# Interface mutations in a nanobody designed against a Streptosporangiales EF-hand domain-containing protein

Target sequence, which may be one domain of the protein: MTFTLLVWHEPAPISREQAAGTDLAGLAPGPAVAAFADEFGKLRPEAAPEVVEDRYARVTLAPENVDELSTEVFALARAHGLVCWDPERELVHNPGPAGVYEGMQLHTGDGLIVLDPDLGLIRDALARLGPGNPFAALVVFGRHFVQASPEEGGFELEYKDSVKGVLYRTHVGDVAEVQRAFQEYAMDGRGFLERHDWAEV

Starting nanobody (VHH) sequence: QVQLQESGGGLVQAGGSLRLSCAASGSTISKSIVGWYRQAPGKQRELVAVIFYGLTLYADSVKGRFTISRDNAKNTVYLQMDSLRPEDTAVYYCNALISGNFLRDYWGQGTQVTVSS

Here is the predicted structure of the unmutated complex.
Amino acid sequence: MTFTLLVWHEPAPISREQAAGTDLAGLAPGPAVAAFADEFGKLRPEAAPEVVEDRYARVTLAPENVDELSTEVFALARAHGLVCWDPERELVHNPGPAGVYEGMQLHTGDGLIVLDPDLGLIRDALARLGPGNPFAALVVFGRHFVQASPEEGGFELEYKDSVKGVLYRTHVGDVAEVQRAFQEYAMDGRGFLERHDWAEV
Amino acid sequence: QVQLQESGGGLVQAGGSLRLSCAASGSTISKSIVGWYRQAPGKQRELVAVIFYGLTLYADSVKGRFTISRDNAKNTVYLQMDSLRPEDTAVYYCNALISGNFLRDYWGQGTQVTVSS
């Protein structure tokens, strides 16, 4: 099975519904797509993007390399101010708005890792928790992270203080509370710690 | 059981080089997030470098001097430290985020690097 990512320019962040419905042939041509494709093609000649009329790039990845190379595509597309559409996961990666921590990472149990994820992507990725995707985490490496996983009746929500080495755990009934907590955390907020009945683990 | 073992520390003169190794057992780290922190006496622990998939991040203080790399066949991550300065003197810790049904972090015991003037 081949894995395909689509990269193009949008003047403002778009929703995953908008990305899914985008008429690729109708996009305005521009220089950013070609610049992205040239840079990625030099880094990874085996996965050189196909540029279509300077309107969008198609990146086709072999199954054995998909997680690593897709992470590189997401980061480079963001660096060029471009959206990246992942039709397999039905996730759109916007260049922003992101949270306040430089180097923050989104991790999922199905192998997705995203550097500096936009707030919309964080929300959308959490909606995909389930069988085959058993967790999502938002991480400031070596400092702290939040993590969610499905469990009976809702979701387990964890907060790790990696500096103190302390793990806190709670249960929430609704993915909306998980999404709220993750977006608060991305913005250096900790309101979620006051809203739920947390236990030290 | 995941274990991380640092090695390669020691005493070196300013301008010299060292290569640190972080060897993992109990899990494959090729698909994990691995990095180095350091802590000098009386200072807070600070990030040095991270490698995850094909991406790397570096602290500003080490950019251009340090290189993080991974050897998947040896299940080992390296930190090549060039143009060392006395202010690089610290205990260097390997840290990994490893996926299972949950994400968990792990630390090594640390290795001392001392850079003399």

The site spans a helix, several strands and adjoining loops of the target. The binder's CDR2 lies against the helix carrying target Asp67, Glu68, Thr71 and Glu72. Its framework gathers around target Phe141, while CDR3 crosses the strands from target His107 to Lys160. Numbering is sequential along each chain and follows no antibody scheme.

All structures and outcomes described here are computed predictions, and none is measured. Each candidate is built on the best design so far, and its mutations are carried forward only if it improves on that design.

## 1. G35S+Y53S

G35S+Y53S, compared with the starting design, produces much looser predicted binding. Binder Tyr53 rests against target Asp67, Glu68, Thr71 and Ile113 and hydrogen-bonds to the Gly111 backbone. Serine only grazes the helix, and neighbouring CDR2 residues lose helix contacts too. In CDR1, Ser35 makes no stable contact. The missing aromatic ring is a plausible cause, although the two mutations are not separated.

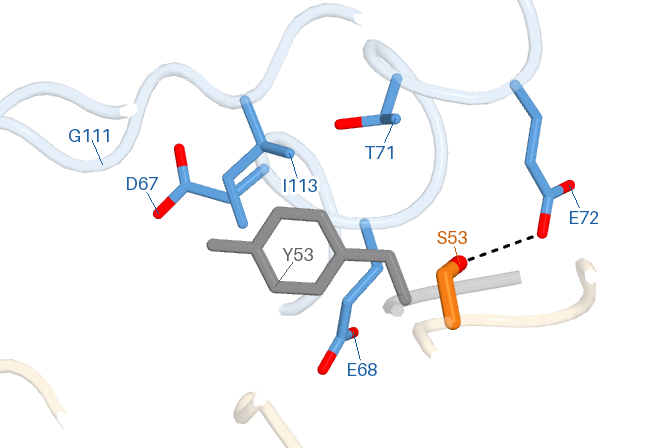
Y53S, with the old side chain in gray, the new one in orange, and target residues including Asp67, Glu68 and Thr71 in blue. Throughout, dashed lines are the polar contacts of just the one model drawn; the text counts only contacts that most of the models share.

## 2. G35P+Y53S

The binder receives G35P+Y53S, and the predicted outcome for binding is a large decline. Binder Ser53 now touches target Thr71 and hydrogen-bonds to the Glu68 backbone, but lacks tyrosine's reach to Gly111 and Ile113. Binder Pro35 finds no steady partner. Serine appears too short to bridge helix and strand, though replacing binder Gly35 may contribute in both candidates.

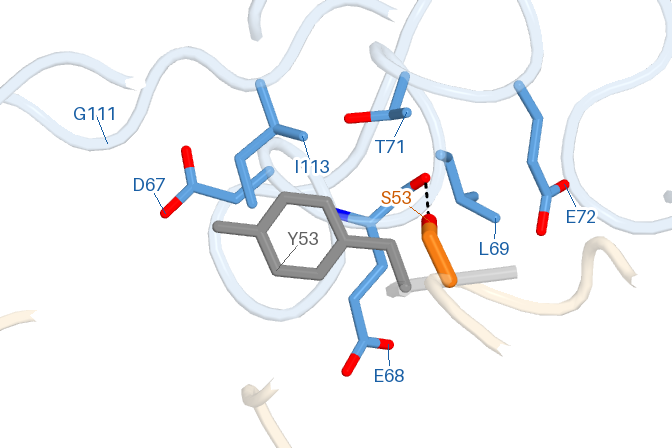
Y53S beside target Glu68, Thr71, Gly111 and Ile113.

## 3. G54F+L103F

After G54F+L103F, the binder is expected to bind far more loosely. In CDR3, Phe103 keeps leucine's contacts with target His107, Phe135 and Gln147 and adds Ala137, Val139 and Phe145. Binder Phe54 settles against target Glu72, but binder Phe52 and Tyr53 both leave target Thr71. The added bulk may gain strand contacts at the expense of seating CDR2.

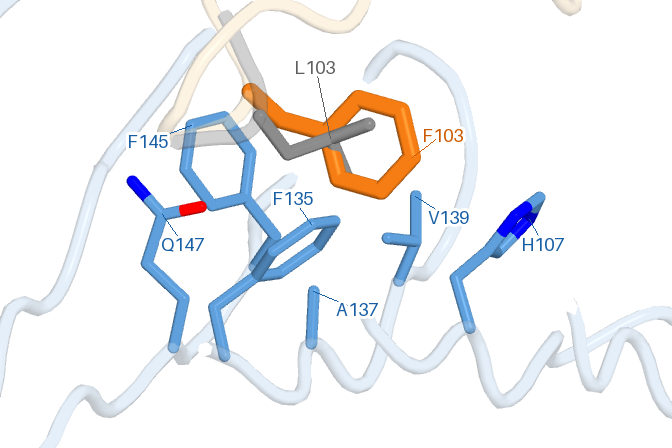
L103F among target His107, Phe135, Val139 and Phe145.

## 4. F52Y+L103H

F52Y+L103H gives much weaker modelled binding than the best design so far. Originally, binder Phe52 lies on target Thr71, Gln105, Ile113 and Leu115, and binder Leu103 on target His107 and Phe135. Both replacements add polar groups, which can be costly to bury. However, the mutant cannot be placed reliably on the target, so no new contacts are available to explain the result.

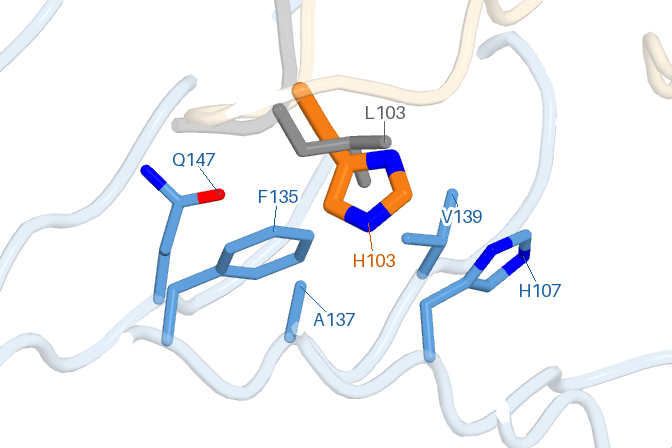
L103H with target His107, Phe135 and Gln147.

## 5. G35P+S99R

The mutations G35P+S99R are introduced, and predicted binding declines sharply. Binder Ser99 sits against target Phe135, whereas the longer arginine reaches Ile113 and the Thr108 backbone. Binder Pro35 meets target Phe141, but framework Leu47 loses that ring. Every candidate replacing Gly35 fares badly, which suggests a need for glycine's small size or flexibility without isolating it.

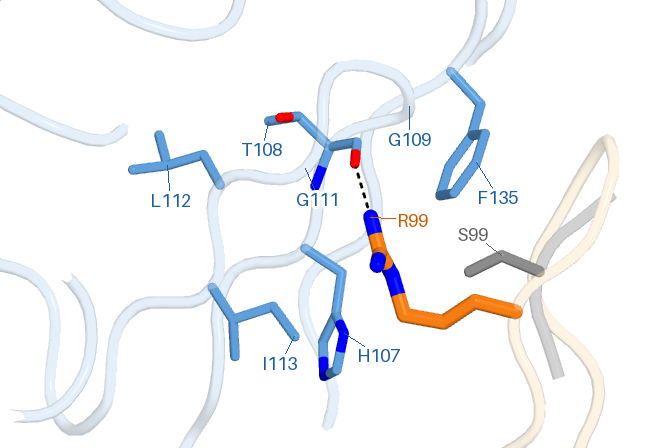
S99R near target Thr108, Ile113 and Phe135.

## 6. V50A+L103P

With V50A+L103P, the binder is predicted to hold the target much more loosely. Binder Ala50 still touches target Phe141, as valine does. Binder Pro103 retains target Phe135 but loses His107 and the backbone hydrogen bond to Gln147. Proline has no amide hydrogen and restricts the backbone, so it may keep CDR3 from lying properly along the strands.

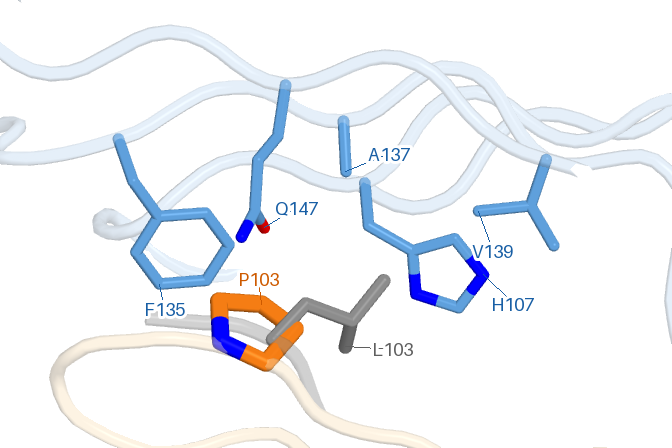
L103P beside target His107, Phe135 and Gln147.

## 7. N95S+G100K

N95S+G100K, set against the best design so far, produces roughly equivalent predicted binding. Binder Ser95 preserves asparagine's contact with target Phe141, and binder Lys100, like glycine, only brushes target Phe135. Both positions seem to allow some variation, but neither mutation is kept.

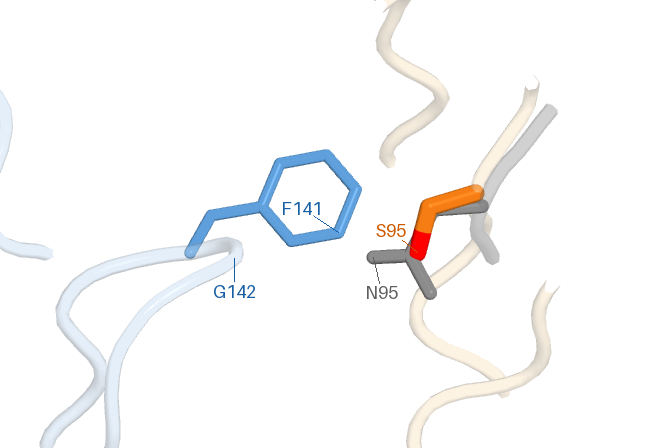
N95S next to target Phe141 and Gly142.

## 8. G54K+G100S

The binder takes G54K+G100S, with essentially no change in computed binding. Binder Lys54 lies against target Arg44, gaining contact over glycine but bringing two positive charges together. Binder Ser100 stays at the fringe of target Phe135. Elsewhere, CDR2 loses some packing while binder Leu103 gains some, and these effects may cancel.

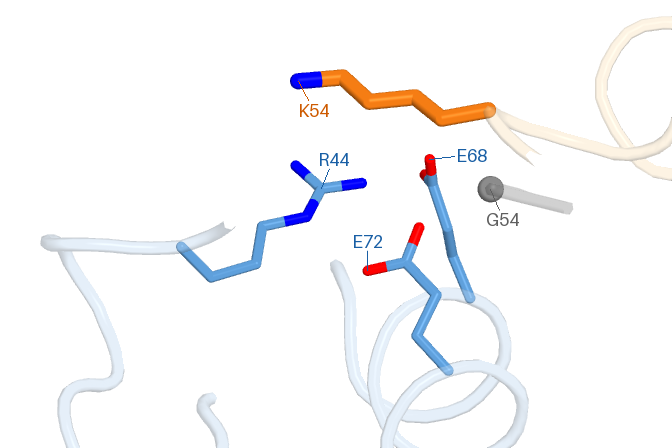
G54K with target Arg44, Glu68 and Glu72.

## 9. L57V+L97Q

After L57V+L97Q, binding is expected to be far weaker. Binder Leu97 occupies a hydrophobic patch formed by target Val139, Phe141 and Phe145, of which glutamine retains only Phe141. Shortening binder Leu57 to valine also removes its contact with target Leu115. A polar amide probably suits the patch poorly, although either mutation could contribute.

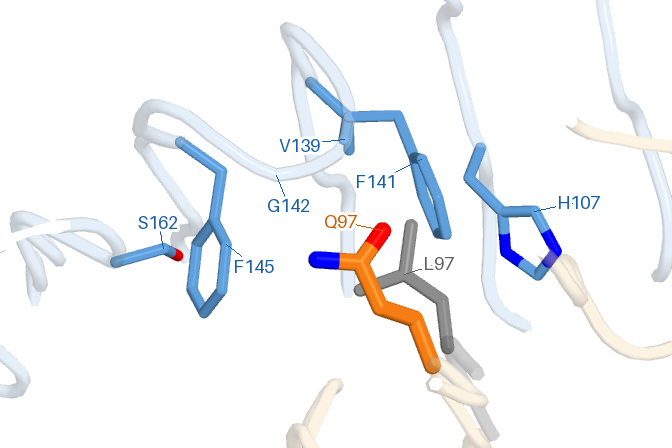
L97Q among target Val139, Phe141 and Phe145.

## 10. F52V+L55I

F52V+L55I produces tighter predicted binding than the starting design, and this candidate becomes the best design so far. Of the four target partners named for Phe52 above, binder Val52 keeps only Leu115. Binder Ile55 retains target Thr71, Glu72 and Leu115 but gives up Ala75, while binder Leu103 picks up target Ala137. The contacts do not readily explain the gain; compact β-branched side chains may fit better between helix and strand.

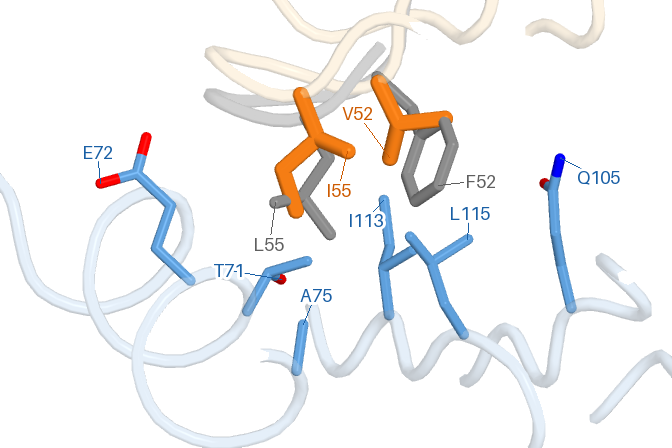
F52V and L55I near target Thr71, Glu72, Ile113 and Leu115.

## 11. L103Q+R104N

L103Q+R104N is added to the design carrying Val52 and Ile55, and the predicted outcome is a steep decline in binding. Binder Gln103 abandons target His107, Phe135 and Ala137 to hydrogen-bond with Glu158 and Lys160. Binder Asn104 loses arginine's salt bridge to target Glu158, and the nanobody shifts on the site. The new polar contacts apparently cannot replace both hydrophobic packing and a charge pair.

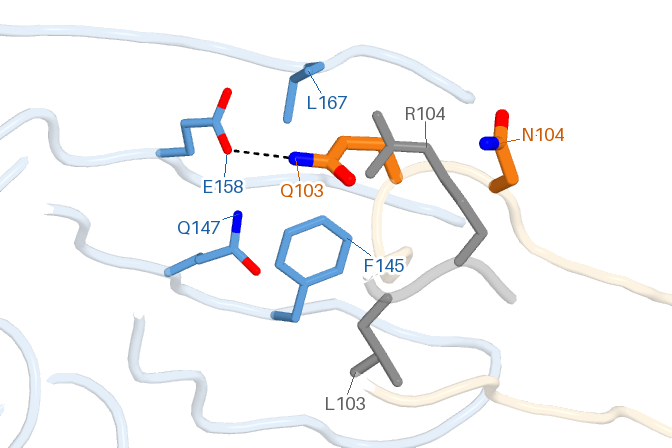
L103Q and R104N near target Phe145, Gln147 and Glu158, with the old binder overlaid on the new pose.

## 12. I33L+D105R

After I33L+D105R, the binder is predicted to bind more loosely. Binder Asp105 forms a salt bridge with target Lys160, hydrogen-bonds to Ser162 and rests on Phe145. Arginine loses all of these and lies against target Gly142, plausibly because its charge is unwelcome near the lysine. Binder Leu33 also trades target Ile113 and Phe141 for Gln105.

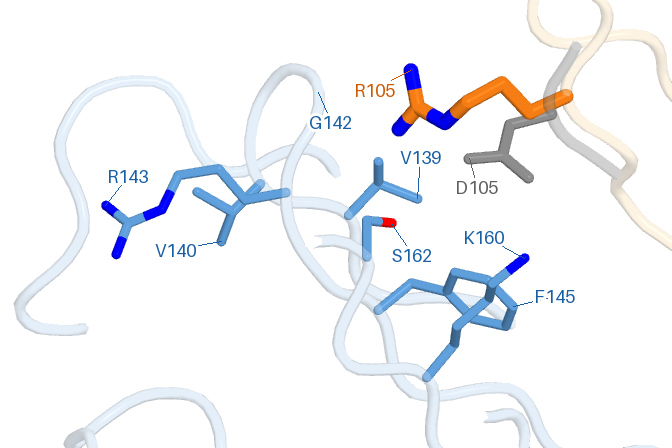
D105R with target Gly142, Phe145, Lys160 and Ser162.

## 13. F102L+L103F

F102L+L103F, relative to the best design so far, yields much looser modelled binding. Binder Leu102 keeps target Gln147 and adds Phe135. Binder Phe103 again spreads onto target Val139 and Phe145, and binder Tyr53 again loses target Thr71. The parallel with candidate 3 suggests that a ring at position 103 disturbs the fit elsewhere despite its extra local contacts.

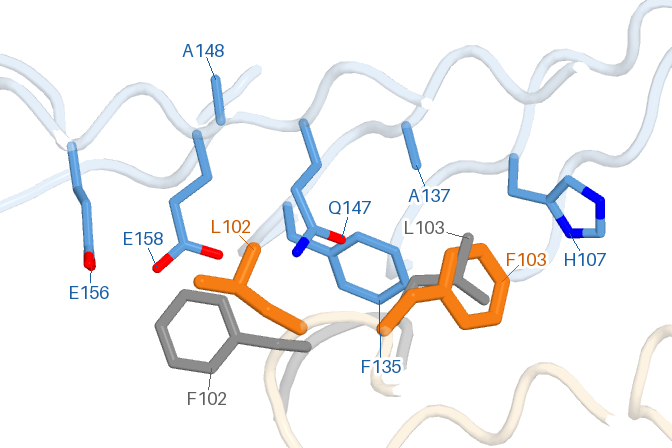
F102L and L103F beside target His107, Phe135, Ala137 and Gln147.

## 14. N101S+L103T

The binder receives N101S+L103T, and predicted binding is about unchanged. Binder Thr103 gives up leucine's packing partners, instead touching target Phe145 and hydrogen-bonding to Gln147. Binder position 101, previously peripheral, now supplies a backbone hydrogen bond to that same glutamine. This polar network may compensate for the lost leucine, but the pair is not carried forward.

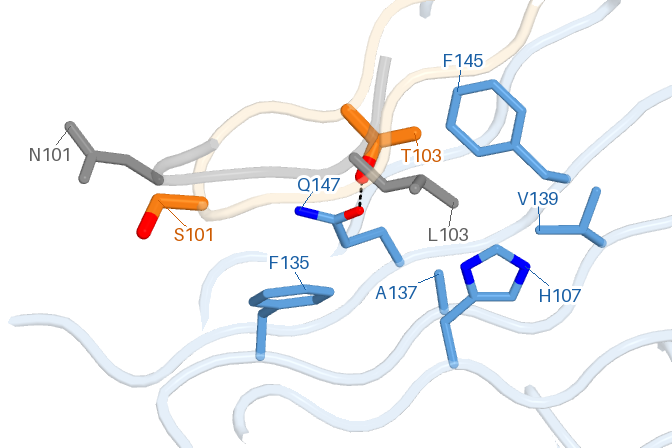
N101S and L103T near target Phe135, Phe145 and Gln147.

## 15. L103M+D105L

Following L103M+D105L, the binder is expected to bind much less tightly. Binder Met103 preserves most of leucine's interactions, including the backbone hydrogen bond to target Gln147. Binder Leu105, however, cannot pair with target Lys160 and scarcely reaches Ser162, and framework Trp107 loses target Gly142 and Ser162. Removal of the aspartate is therefore the likelier cause.

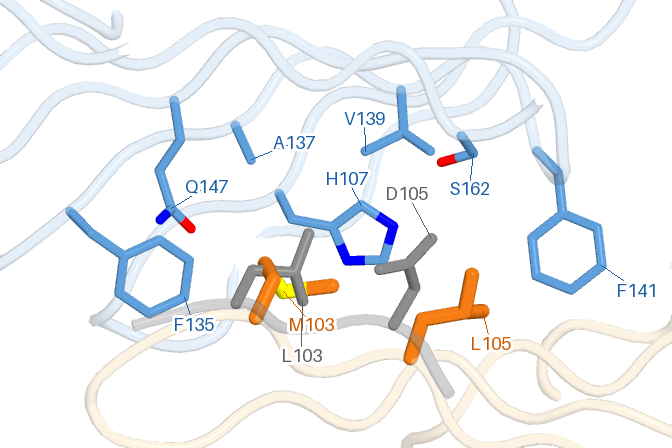
L103M and D105L with target His107, Phe135, Gln147 and Ser162.

## 16. I33T+F102R

I33T+F102R, compared with the best design so far, produces tighter predicted binding, and both mutations are kept. Binder Thr33 stays on target Phe141 and exchanges isoleucine's contacts with His107 and Ile113 for a hydrogen bond to target Gln105. Binder Arg102 lies along target Gln147, as phenylalanine does, and adds a salt bridge to Glu156. Binder Lys31 also pairs with target Asp67. Better polar complementarity probably underlies the gain, though neither mutation can be credited alone.

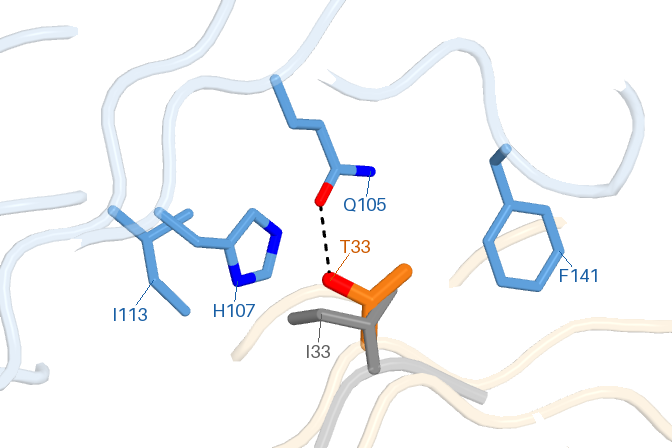
I33T among target Gln105, His107, Ile113 and Phe141.

## 17. G54S+N101P

G54S+N101P is introduced into this updated design, with no appreciable change in predicted binding. Binder Gly54 hydrogen-bonds to target Glu72 through its backbone, while serine bonds to both Glu72 and Arg44. Binder Pro101 only skims target Phe135. The extra hydrogen bond may do little more than replace one to water, and neither mutation is retained.

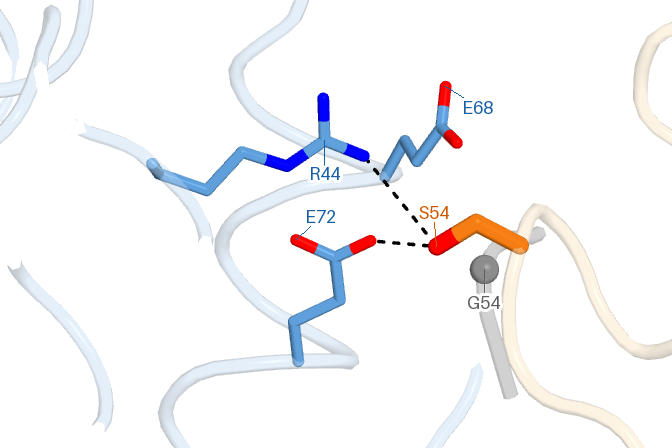
G54S beside target Arg44, Glu68 and Glu72.

## 18. V52A+D105S

After V52A+D105S, the binder is predicted to bind far more loosely. Binder Ala52 still reaches target Leu115, but binder Ser105 loses target Phe145, Lys160 and Ser162. The nanobody moves, and its Thr33 and Val50 leave target Phe141. Together with the arginine and leucine variants, this suggests that binder position 105 needs a negative charge, for which a hydroxyl is no substitute.

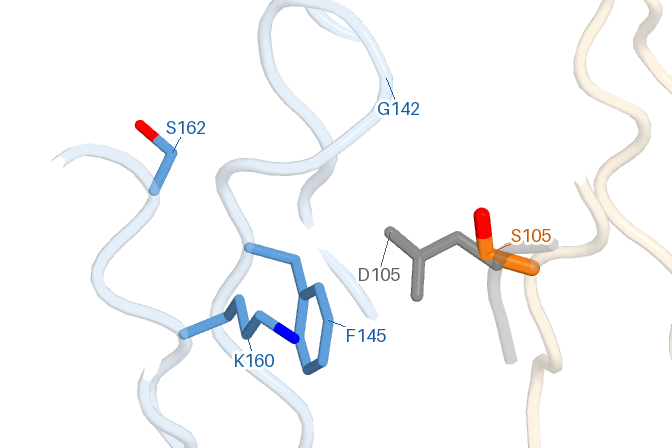
D105S near target Phe145, Lys160 and Ser162.

## The final design and what the target favors

The best design overall is candidate 16, which carries I33T+F52V+L55I+F102R. It has a confidently modelled interface and is predicted to bind far better than the starting nanobody.

Final sequence: QVQLQESGGGLVQAGGSLRLSCAASGSTISKSTVGWYRQAPGKQRELVAVIVYGITLYADSVKGRFTISRDNAKNTVYLQMDSLRPEDTAVYYCNALISGNRLRDYWGQGTQVTVSS

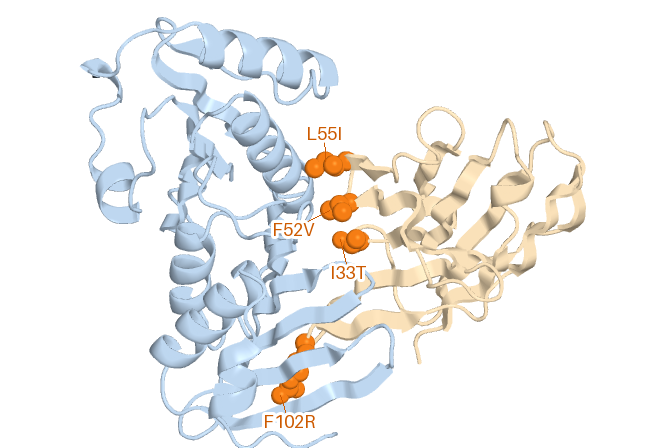
The final complex, with the target in pale blue, the binder in pale orange and side chains that differ from the start as orange spheres.

The predictions favor a hydrophobic centre bordered by matched charges, although each preference is inferred from paired mutations. Binder Tyr37, Leu47, Val50 and Leu97 surround target Phe141, and binder Thr33 adds a hydrogen bond nearby. In CDR2, the favored arrangement is aromatic Tyr53 against the helix, flanked by β-branched Val52 and Ile55. Leucine suits binder position 103, where the only tolerated alternative tried is threonine accompanied by Ser101.

Around this centre, binder Lys31, Arg102 and Arg104 meet target Asp67, Glu156 and Glu158, respectively. The best-supported charge pair joins binder Asp105 to target Lys160. Binder positions 54, 95, 100 and 101 accept some variation without predicted benefit. The predictions disfavor candidates that replace Asp105 or Gly35, shrink Tyr53 to serine, make Leu97 polar, or put an aromatic ring, proline or glutamine at position 103.